Student: Which surface does the binder cover? The target is a DNA2/NAM7 helicase-like C-terminal domain-containing protein from Desulfobacterales, possibly just one domain of it, and the binder is a 63-residue minibinder.

Target: MCERSDEAEGRSALESGLIDKILDPEKPVVLVLTDHQGCHQESEIEAEIMAQLAFRLMIDFELSANRLALISPHRAQNNAITKRLSELLEDKEAHLPLIDTVERVQGAERDVILFAFTTSDPDHTASEFLNNPNRFNVAITRARHKLIVIGSKAFFSTIPDTEKALQANRCFKEFLRYCREIDSVFLWKDRIL

Starting binder: MSEEERRELDEKIELLHGIMRDMEGSEEYLIGLIMRALSVLGADVDRLSEEERREIYRRVMRR

A model of the two together, with the target as the first chain:
């Protein structure tokens, strides 16, 4: 792990500290929680988180692009991630990792997978897509070494109001509990101090 | 209630334990959420006494 210069100690050190904890090689499963309001704004913040983590994995941890996948539910979100990651990378890296839906990672393992629950869809479609244990199980079986899940506190605290959704939802609550038990839950602040 | 109904209720309580055991709130609030969730799962919650509802709450919220 590369050491950072102390010249940007204030803002950069705080950001690096949280990202270093999230990307700790000794933590194979990590949950990153956001606490933003509004579906559209939460989508923008999740794209930033995905891009920042991917950038640090590729540049500071020297992870090859073909060993990394970023999974989110919609093409518009995946385009936002791609744009932001490209901006961060500039000309430092010629190759982008896979940035696509879970169906595109099926049949291919990656060393590290970033999986985001994005909530830009209408409620009924978003609920079926977000609250889908099969898609989640595909993601967790594709990560060889590390899985990072990004989702809102609202998603993980919601009690769905249909029988199908309730039965499907248990796995996400169990995932949160597991991550808490292994001290692997981190809150992402979107404020610059 | 029949043994089958009791068995089905017990299964629903275990499902809700897995979903809700870490939730925070007053007992009254959480009992309300649990009863709504049980009703969604097909339980006849209107048959339950206040004491039965509190017992279900204790089972769902157990450590």
């Amino acid at each position: 792990m590369c050491e950072r210069s102390d010249e940007a100690e204030g803002r950069s050190a705080l950001e690096s500290g949280l990202i270093d904890k999230i990307l700790d090689p000794e933590k194979p499963v990590v949950l990153v929680l956001t606490d933003h309001q509004g579906c559209h704004q939460e989508s923008e913040i999740e794209a930033e988180i995905m891009a920042q983590l991917a950038f640090r994995l590729m540049i500071d941890f020297e992870l090859s692009a073909n060993r990394l996948a970023l999974i989110s539910p919609h093409r518009a979100q995946n385009n936002a991630i791609t744009k932001r990651l490209s901006e961060l990378l500039e000309d430092k890296e010629a190759h982008l990792p896979l940035i696509d839906t879970v169906e595109r990672v099926q049949g291919a393992e990656r060393d590290v997978i970033l999986f985001a629950f994005t909530t830009s869809d209408p409620d009924h479609t978003a609920s079926e897509f977000l609250n889908n244990p099969n898609r989640f199980n595909v993601a967790i079986t594709r990560a060889r070494h590390k899985l990072i899940v990004i989702g809102s506190k609202a998603f993980f605290s919601t009690i769905p109001d249909t029988e199908k959704a309730l039965q499907a939802n248990r796995c996400f609550k169990e995932f949160l509990r597991y991550c808490r038990e292994i001290d692997s839950v981190f809150l992402w602040k979107d404020r610059i101090l | 209630m029949s043994e089958e109904e009791r068995r089905e209720l017990d299964e629903k309580i275990e499902l809700l334990h897995g979903i809700m055991r870490d939730m925070e709130g007053s007992e009254e609030y959480l009992i309300g959420l649990i009863m709504r969730a049980l009703s969604v799962l097909g339980a006849d919650v209107d048959r339950l006494s206040e004491e039965e509802r509190r017992e279900i709450y204790r089972r769902v919220m157990r450590r």

Tutor: It covers a helical stretch from target E163 to R177 and the neighboring loop carrying I159, D161 and T162. Mutations are always in the binder, and residues numbered above 63 are always the target's. Every structure and outcome here comes from computer prediction, not from measurement.

Student: Binder M20, in the first helix, only grazes I159, while M23, in the following loop, rests against it. Is M20F+M23Q tolerated without loss of affinity?

Tutor: Yes, and predicted affinity even improves greatly. Both new side chains contact I159, and Q23 hydrogen-bonds to the backbone of S157. A broader nonpolar face and a polar anchor probably suit this edge, though their contributions can't be separated. This becomes the running best.

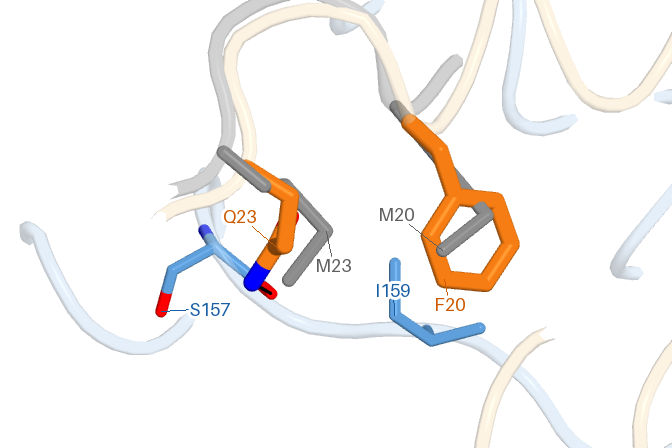
M20F+M23Q beside target S157 and I159, with old side chains gray, new ones orange and target residues blue. The close-ups each come from a single predicted structure, whose polar contacts are dashed; a bond that most other predictions lack is treated as absent in the text.

Student: L16 hardly reaches L166, and V40, in the second helix, lies against D161, T162 and L166. Does L16F+V40H leave binding unchanged?

Tutor: No, predicted binding falls sharply, and no reliable pose emerges. Either ring might crowd the area around L166, but that is a guess.

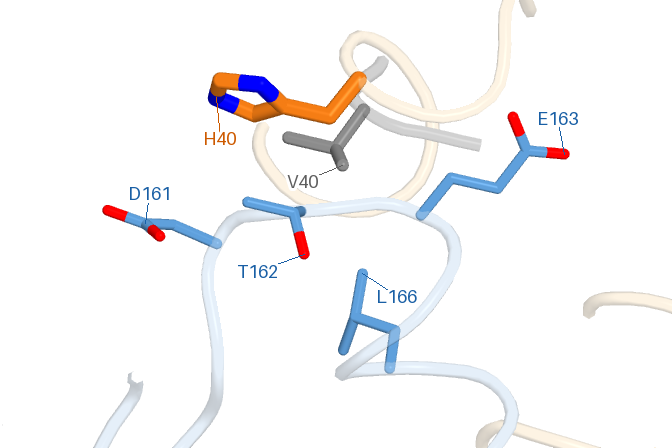
V40H laid onto the earlier design's pose, near target D161, T162, E163 and L166.

Student: I19 sits against L166, R170 and K173, and F20 against I159. Could I19T+F20V give the binder a tighter hold?

Tutor: No, the modelled hold is far looser, with no trustworthy placement. Both side chains shrink and threonine adds polarity, so the pair probably gives up too much nonpolar surface.

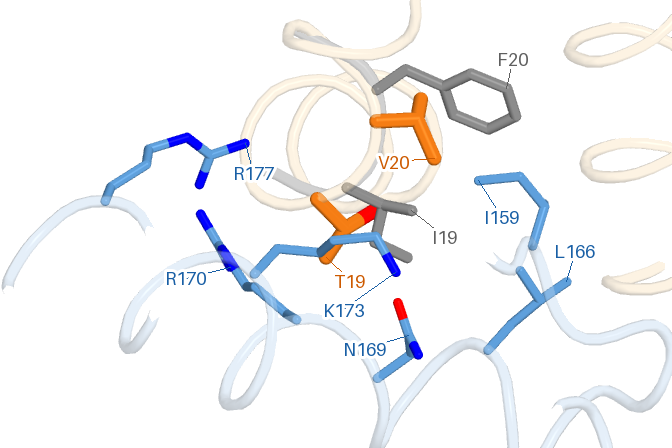
I19T+F20V overlaid on the earlier pose, with target I159, L166, R170 and K173.

Student: The backbone of G18 hydrogen-bonds to R177, while R47, in a loop, has no lasting target contact. Is G18D+R47D tolerated?

Tutor: Yes, with predicted affinity about unchanged. D18 forms a salt bridge with R170, but it lies near the negative E174 and the bond to R177 is gone, so gains and losses may cancel. D47 stays out of contact. Neither mutation is kept.

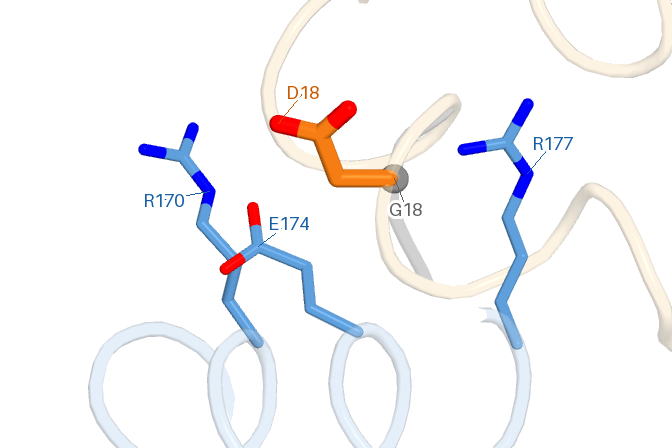
G18D among target R170, E174 and R177.

Student: F20 touches I159, and L41, in the second helix, touches E163 and L166. Does F20L+L41V leave binding unchanged?

Tutor: No, computed binding goes down. L20 still meets I159, but V41 no longer reaches L166. Binder L15 also loses R170, and Q23 loses both S157 and I159. The smaller side chains may seat the binder less snugly.

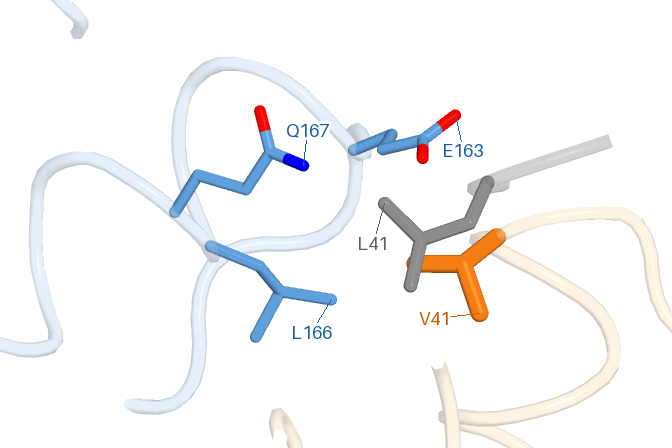
L41V near target E163, L166 and Q167.

Student: I19 contacts L166, R170 and K173, and D22, in the loop, forms a salt bridge with R177. Could I19L+D22V tighten the hold?

Tutor: No, a looser hold is predicted. L19 trades K173 for N169, V22 lies against K173, L176 and R177, and Q23 picks up packing against S157. These contacts apparently don't make up for the lost salt bridge or the altered shape at 19.

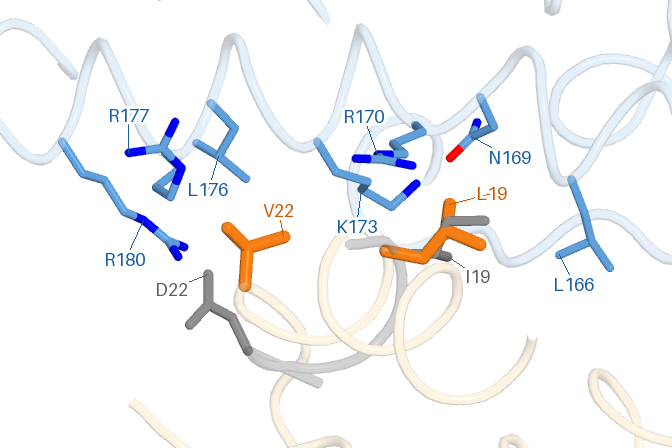
I19L+D22V with target L166, N169, R170, K173, L176 and R177.

Student: Binder R21 leans on R177, although both are positive. Is I19V+R21K tolerated, with I19 again starting against L166, R170 and K173?

Tutor: No, much of the predicted affinity is lost, and the pose becomes uncertain. Lysine keeps the charge, and valine is only one carbon smaller than isoleucine. The fit at 19 may be exacting, but R21K could share the blame.

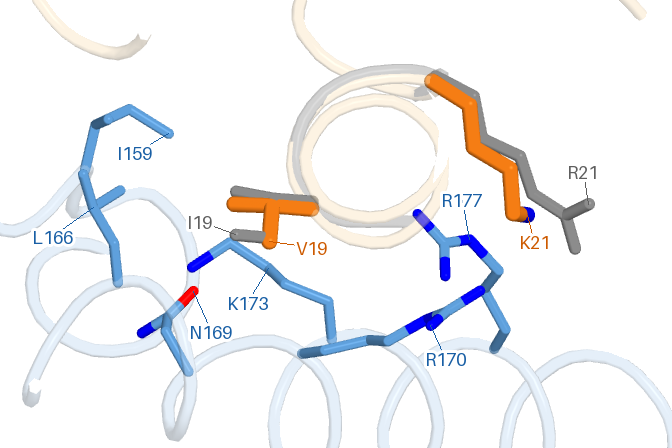
I19V+R21K placed on the earlier pose, near target L166, R170, K173 and R177.

Student: I19 and L41 both touch L166, with L41 also against E163. Does I19D+L41M leave binding unchanged?

Tutor: No, modelled binding drops steeply, without a dependable pose. Despite the positive R170 and K173 nearby, aspartate is probably a poor cover for the nonpolar L166. The effect of methionine alone is unknown.

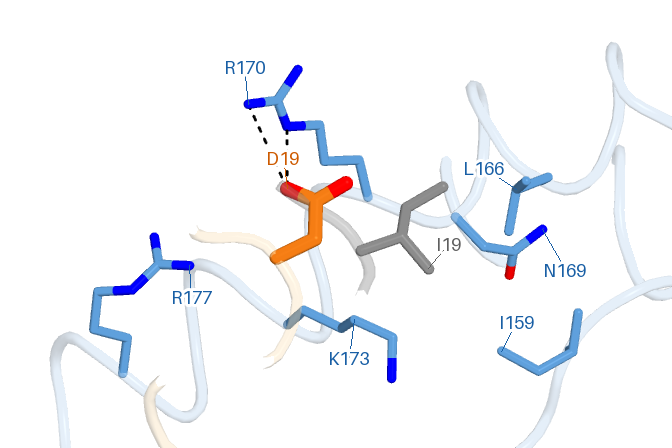
I19D with target L166, R170 and K173.

Student: V40 rests on D161, T162 and L166, while R63, the binder's last residue, makes no steady contact. Could V40I+R63N give a tighter hold?

Tutor: Yes, the predicted hold is tighter. I40 keeps valine's contacts and adds E163, while N63 remains away from the target. The extra carbon plausibly fills spare room, though V40I never appears alone. Both mutations join the running best.

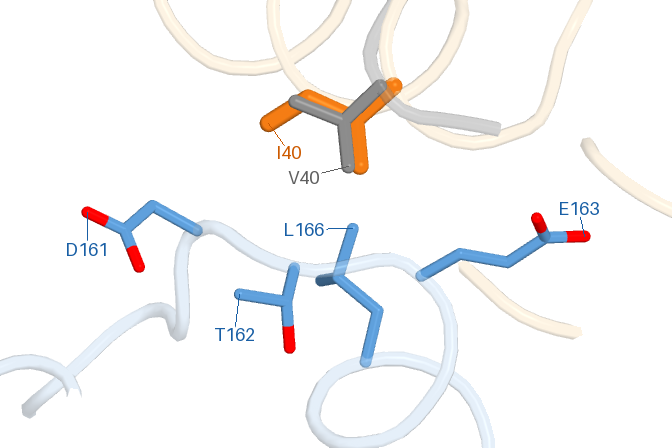
V40I against target D161, T162, E163 and L166.

Student: L15, in the first helix, lies on Q167 and R170, and I19 now touches L166, N169 and R170. Is L15K+I19M tolerated?

Tutor: No, computed affinity suffers badly. K15 gains a salt bridge with E163 and a backbone hydrogen bond to R170, and M19 contacts L166, R170 and K173. Other contacts appear too, but Q23 loses I159 and I40 loses E163. The new polar bonds seem not to compensate for disturbed packing.

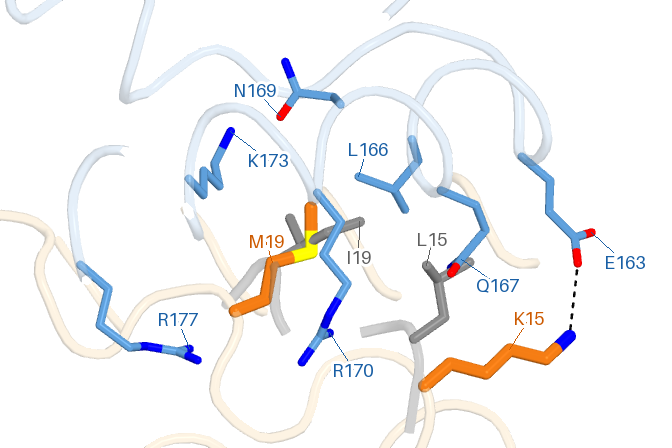
L15K+I19M with target E163, L166, Q167, R170 and K173.

Student: With L15 on Q167 and R170, and Q23 on I159, does L15Y+Q23V leave binding unchanged?

Tutor: No, predicted binding goes down a long way, and no convincing pose remains. Tyrosine may fit poorly at 15, and valine's side chain cannot make glutamine's hydrogen bond to S157. Either could matter.

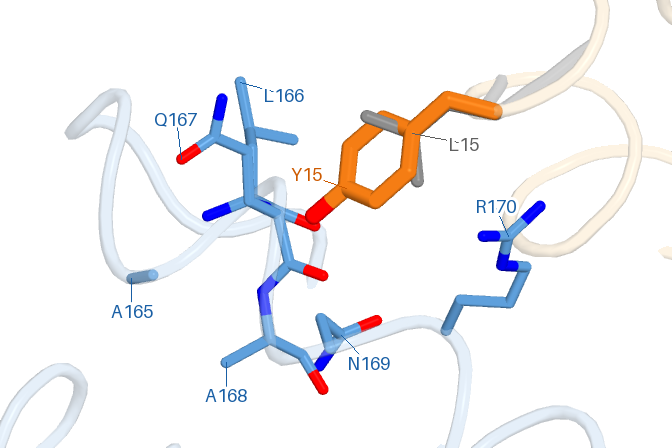
L15Y superimposed on the earlier pose, beside target L166, Q167 and R170.

Student: In the second helix, L33 has no steady target contact and A37 touches L166. Could L33E+A37S tighten the hold?

Tutor: Yes, the modelled hold tightens. S37 still touches L166 and E33 makes no steady contact, so the contacts don't explain the gain. The running best now includes both.

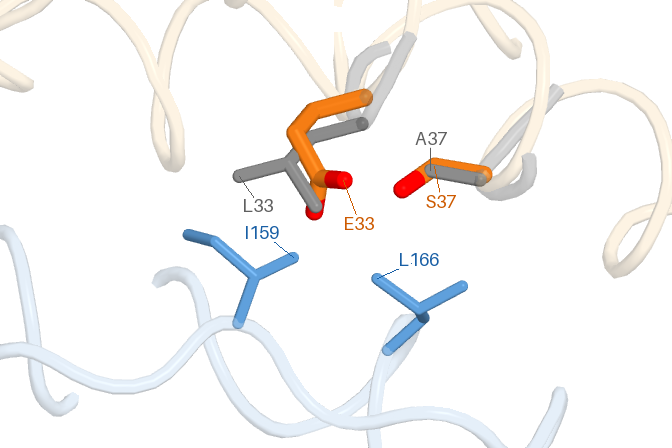
L33E+A37S with target I159 and L166.

Student: L15 still contacts Q167 and R170, while L30, in the second helix, stays clear of the target. Is L15F+L30I tolerated?

Tutor: No, predicted affinity declines. F15 adds L166, binder R36 hydrogen-bonds to the backbone of I159, and I30 remains out of contact. However, I19 loses N169, so the ring may be nudging its neighbor out of place.

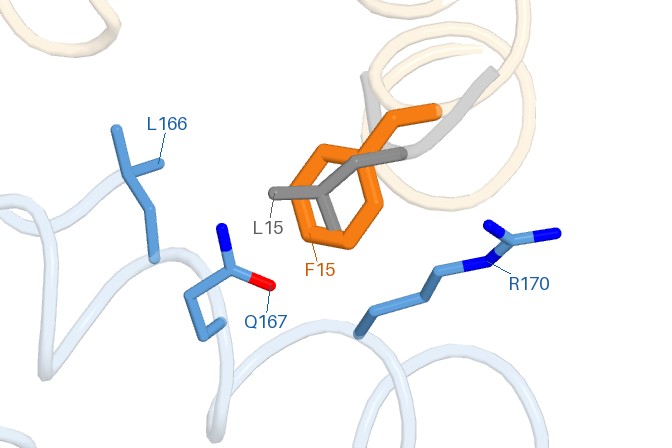
L15F next to target L166, Q167 and R170.

Student: V60, in the third helix, also lacks steady contact. Starting again from leucine on Q167 and R170, does L15F+V60M leave binding unchanged?

Tutor: No, computed binding goes down. F15 keeps those contacts and adds a backbone hydrogen bond to R170, while M60 stays clear. Binder L16 gains L166, but S37 loses it, and I19 again loses N169. Two declines with different noncontacting partners suggest that L15F itself is the problem.

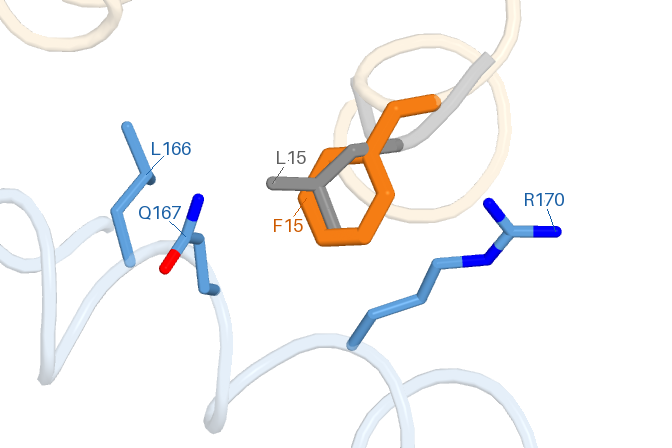
L15F with target L166, Q167 and R170.

Student: I19 touches L166, N169, R170 and K173, and D22 pairs with R177. Could I19E+D22M give a tighter hold?

Tutor: No, the predicted hold loosens, and the pose shifts. E19 contacts L166 and N169 and forms a salt bridge with K173, while M22 moves against target L33, K153, F156, S157 and L176. Among other changes, L15 loses R170, Q23 loses I159 and S37 loses L166. The new arrangement probably sacrifices more than it offers, including the salt bridge to R177.

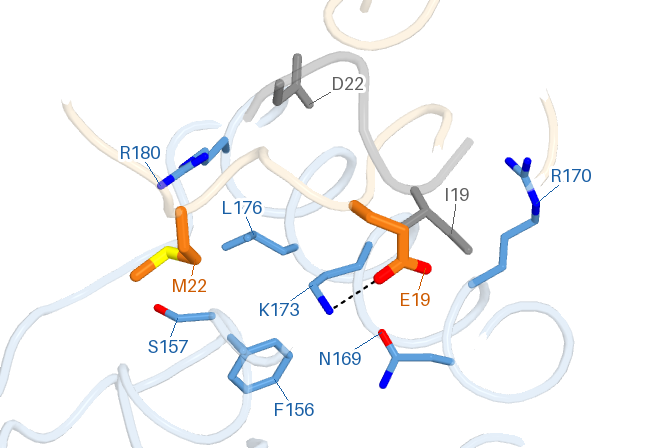
I19E+D22M among target F156, S157, N169, K173 and L176.

Student: Which design comes out best overall?

Tutor: The one carrying M20F+M23Q+L33E+A37S+V40I+R63N. Its interface is modelled with confidence, and it is predicted to bind far better than the starting design.

Final binder: MSEEERRELDEKIELLHGIFRDQEGSEEYLIGEIMRSLSILGADVDRLSEEERREIYRRVMRN

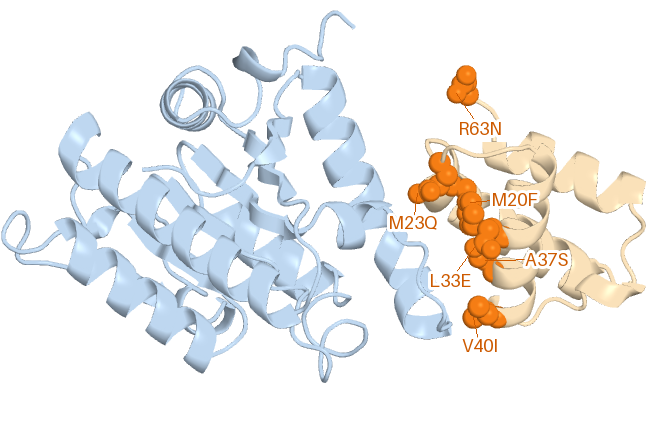
The whole final complex, with the target pale blue, the binder pale orange and side chains that differ from the start as orange spheres.

Student: So what does this target want from a binder?

Tutor: The predictions favor branched nonpolar side chains around target L166 and the helix it sits in: I19 against L166, N169, R170 and K173, L15 along Q167 and R170, and I40 and L41 by E163 and L166. A small residue, serine in the best design, fits at binder 37. At the edges, they favor an aromatic F20 on I159, Q23 bonding to the backbone of S157, and an acidic D22 paired with R177, which also bonds to the backbone of G18.

They disfavor replacing I19, since every design that does so fares worse, whether the substitute is smaller, similar in size or charged. They also disfavor rings or lysine at 15, smaller side chains at 20 and 41, histidine at 40 and losing the acid at 22. Mutations always come in pairs here, so these single-position lessons are inferences. Overall, the predictions favor preserving the close nonpolar fit over adding salt bridges at its expense.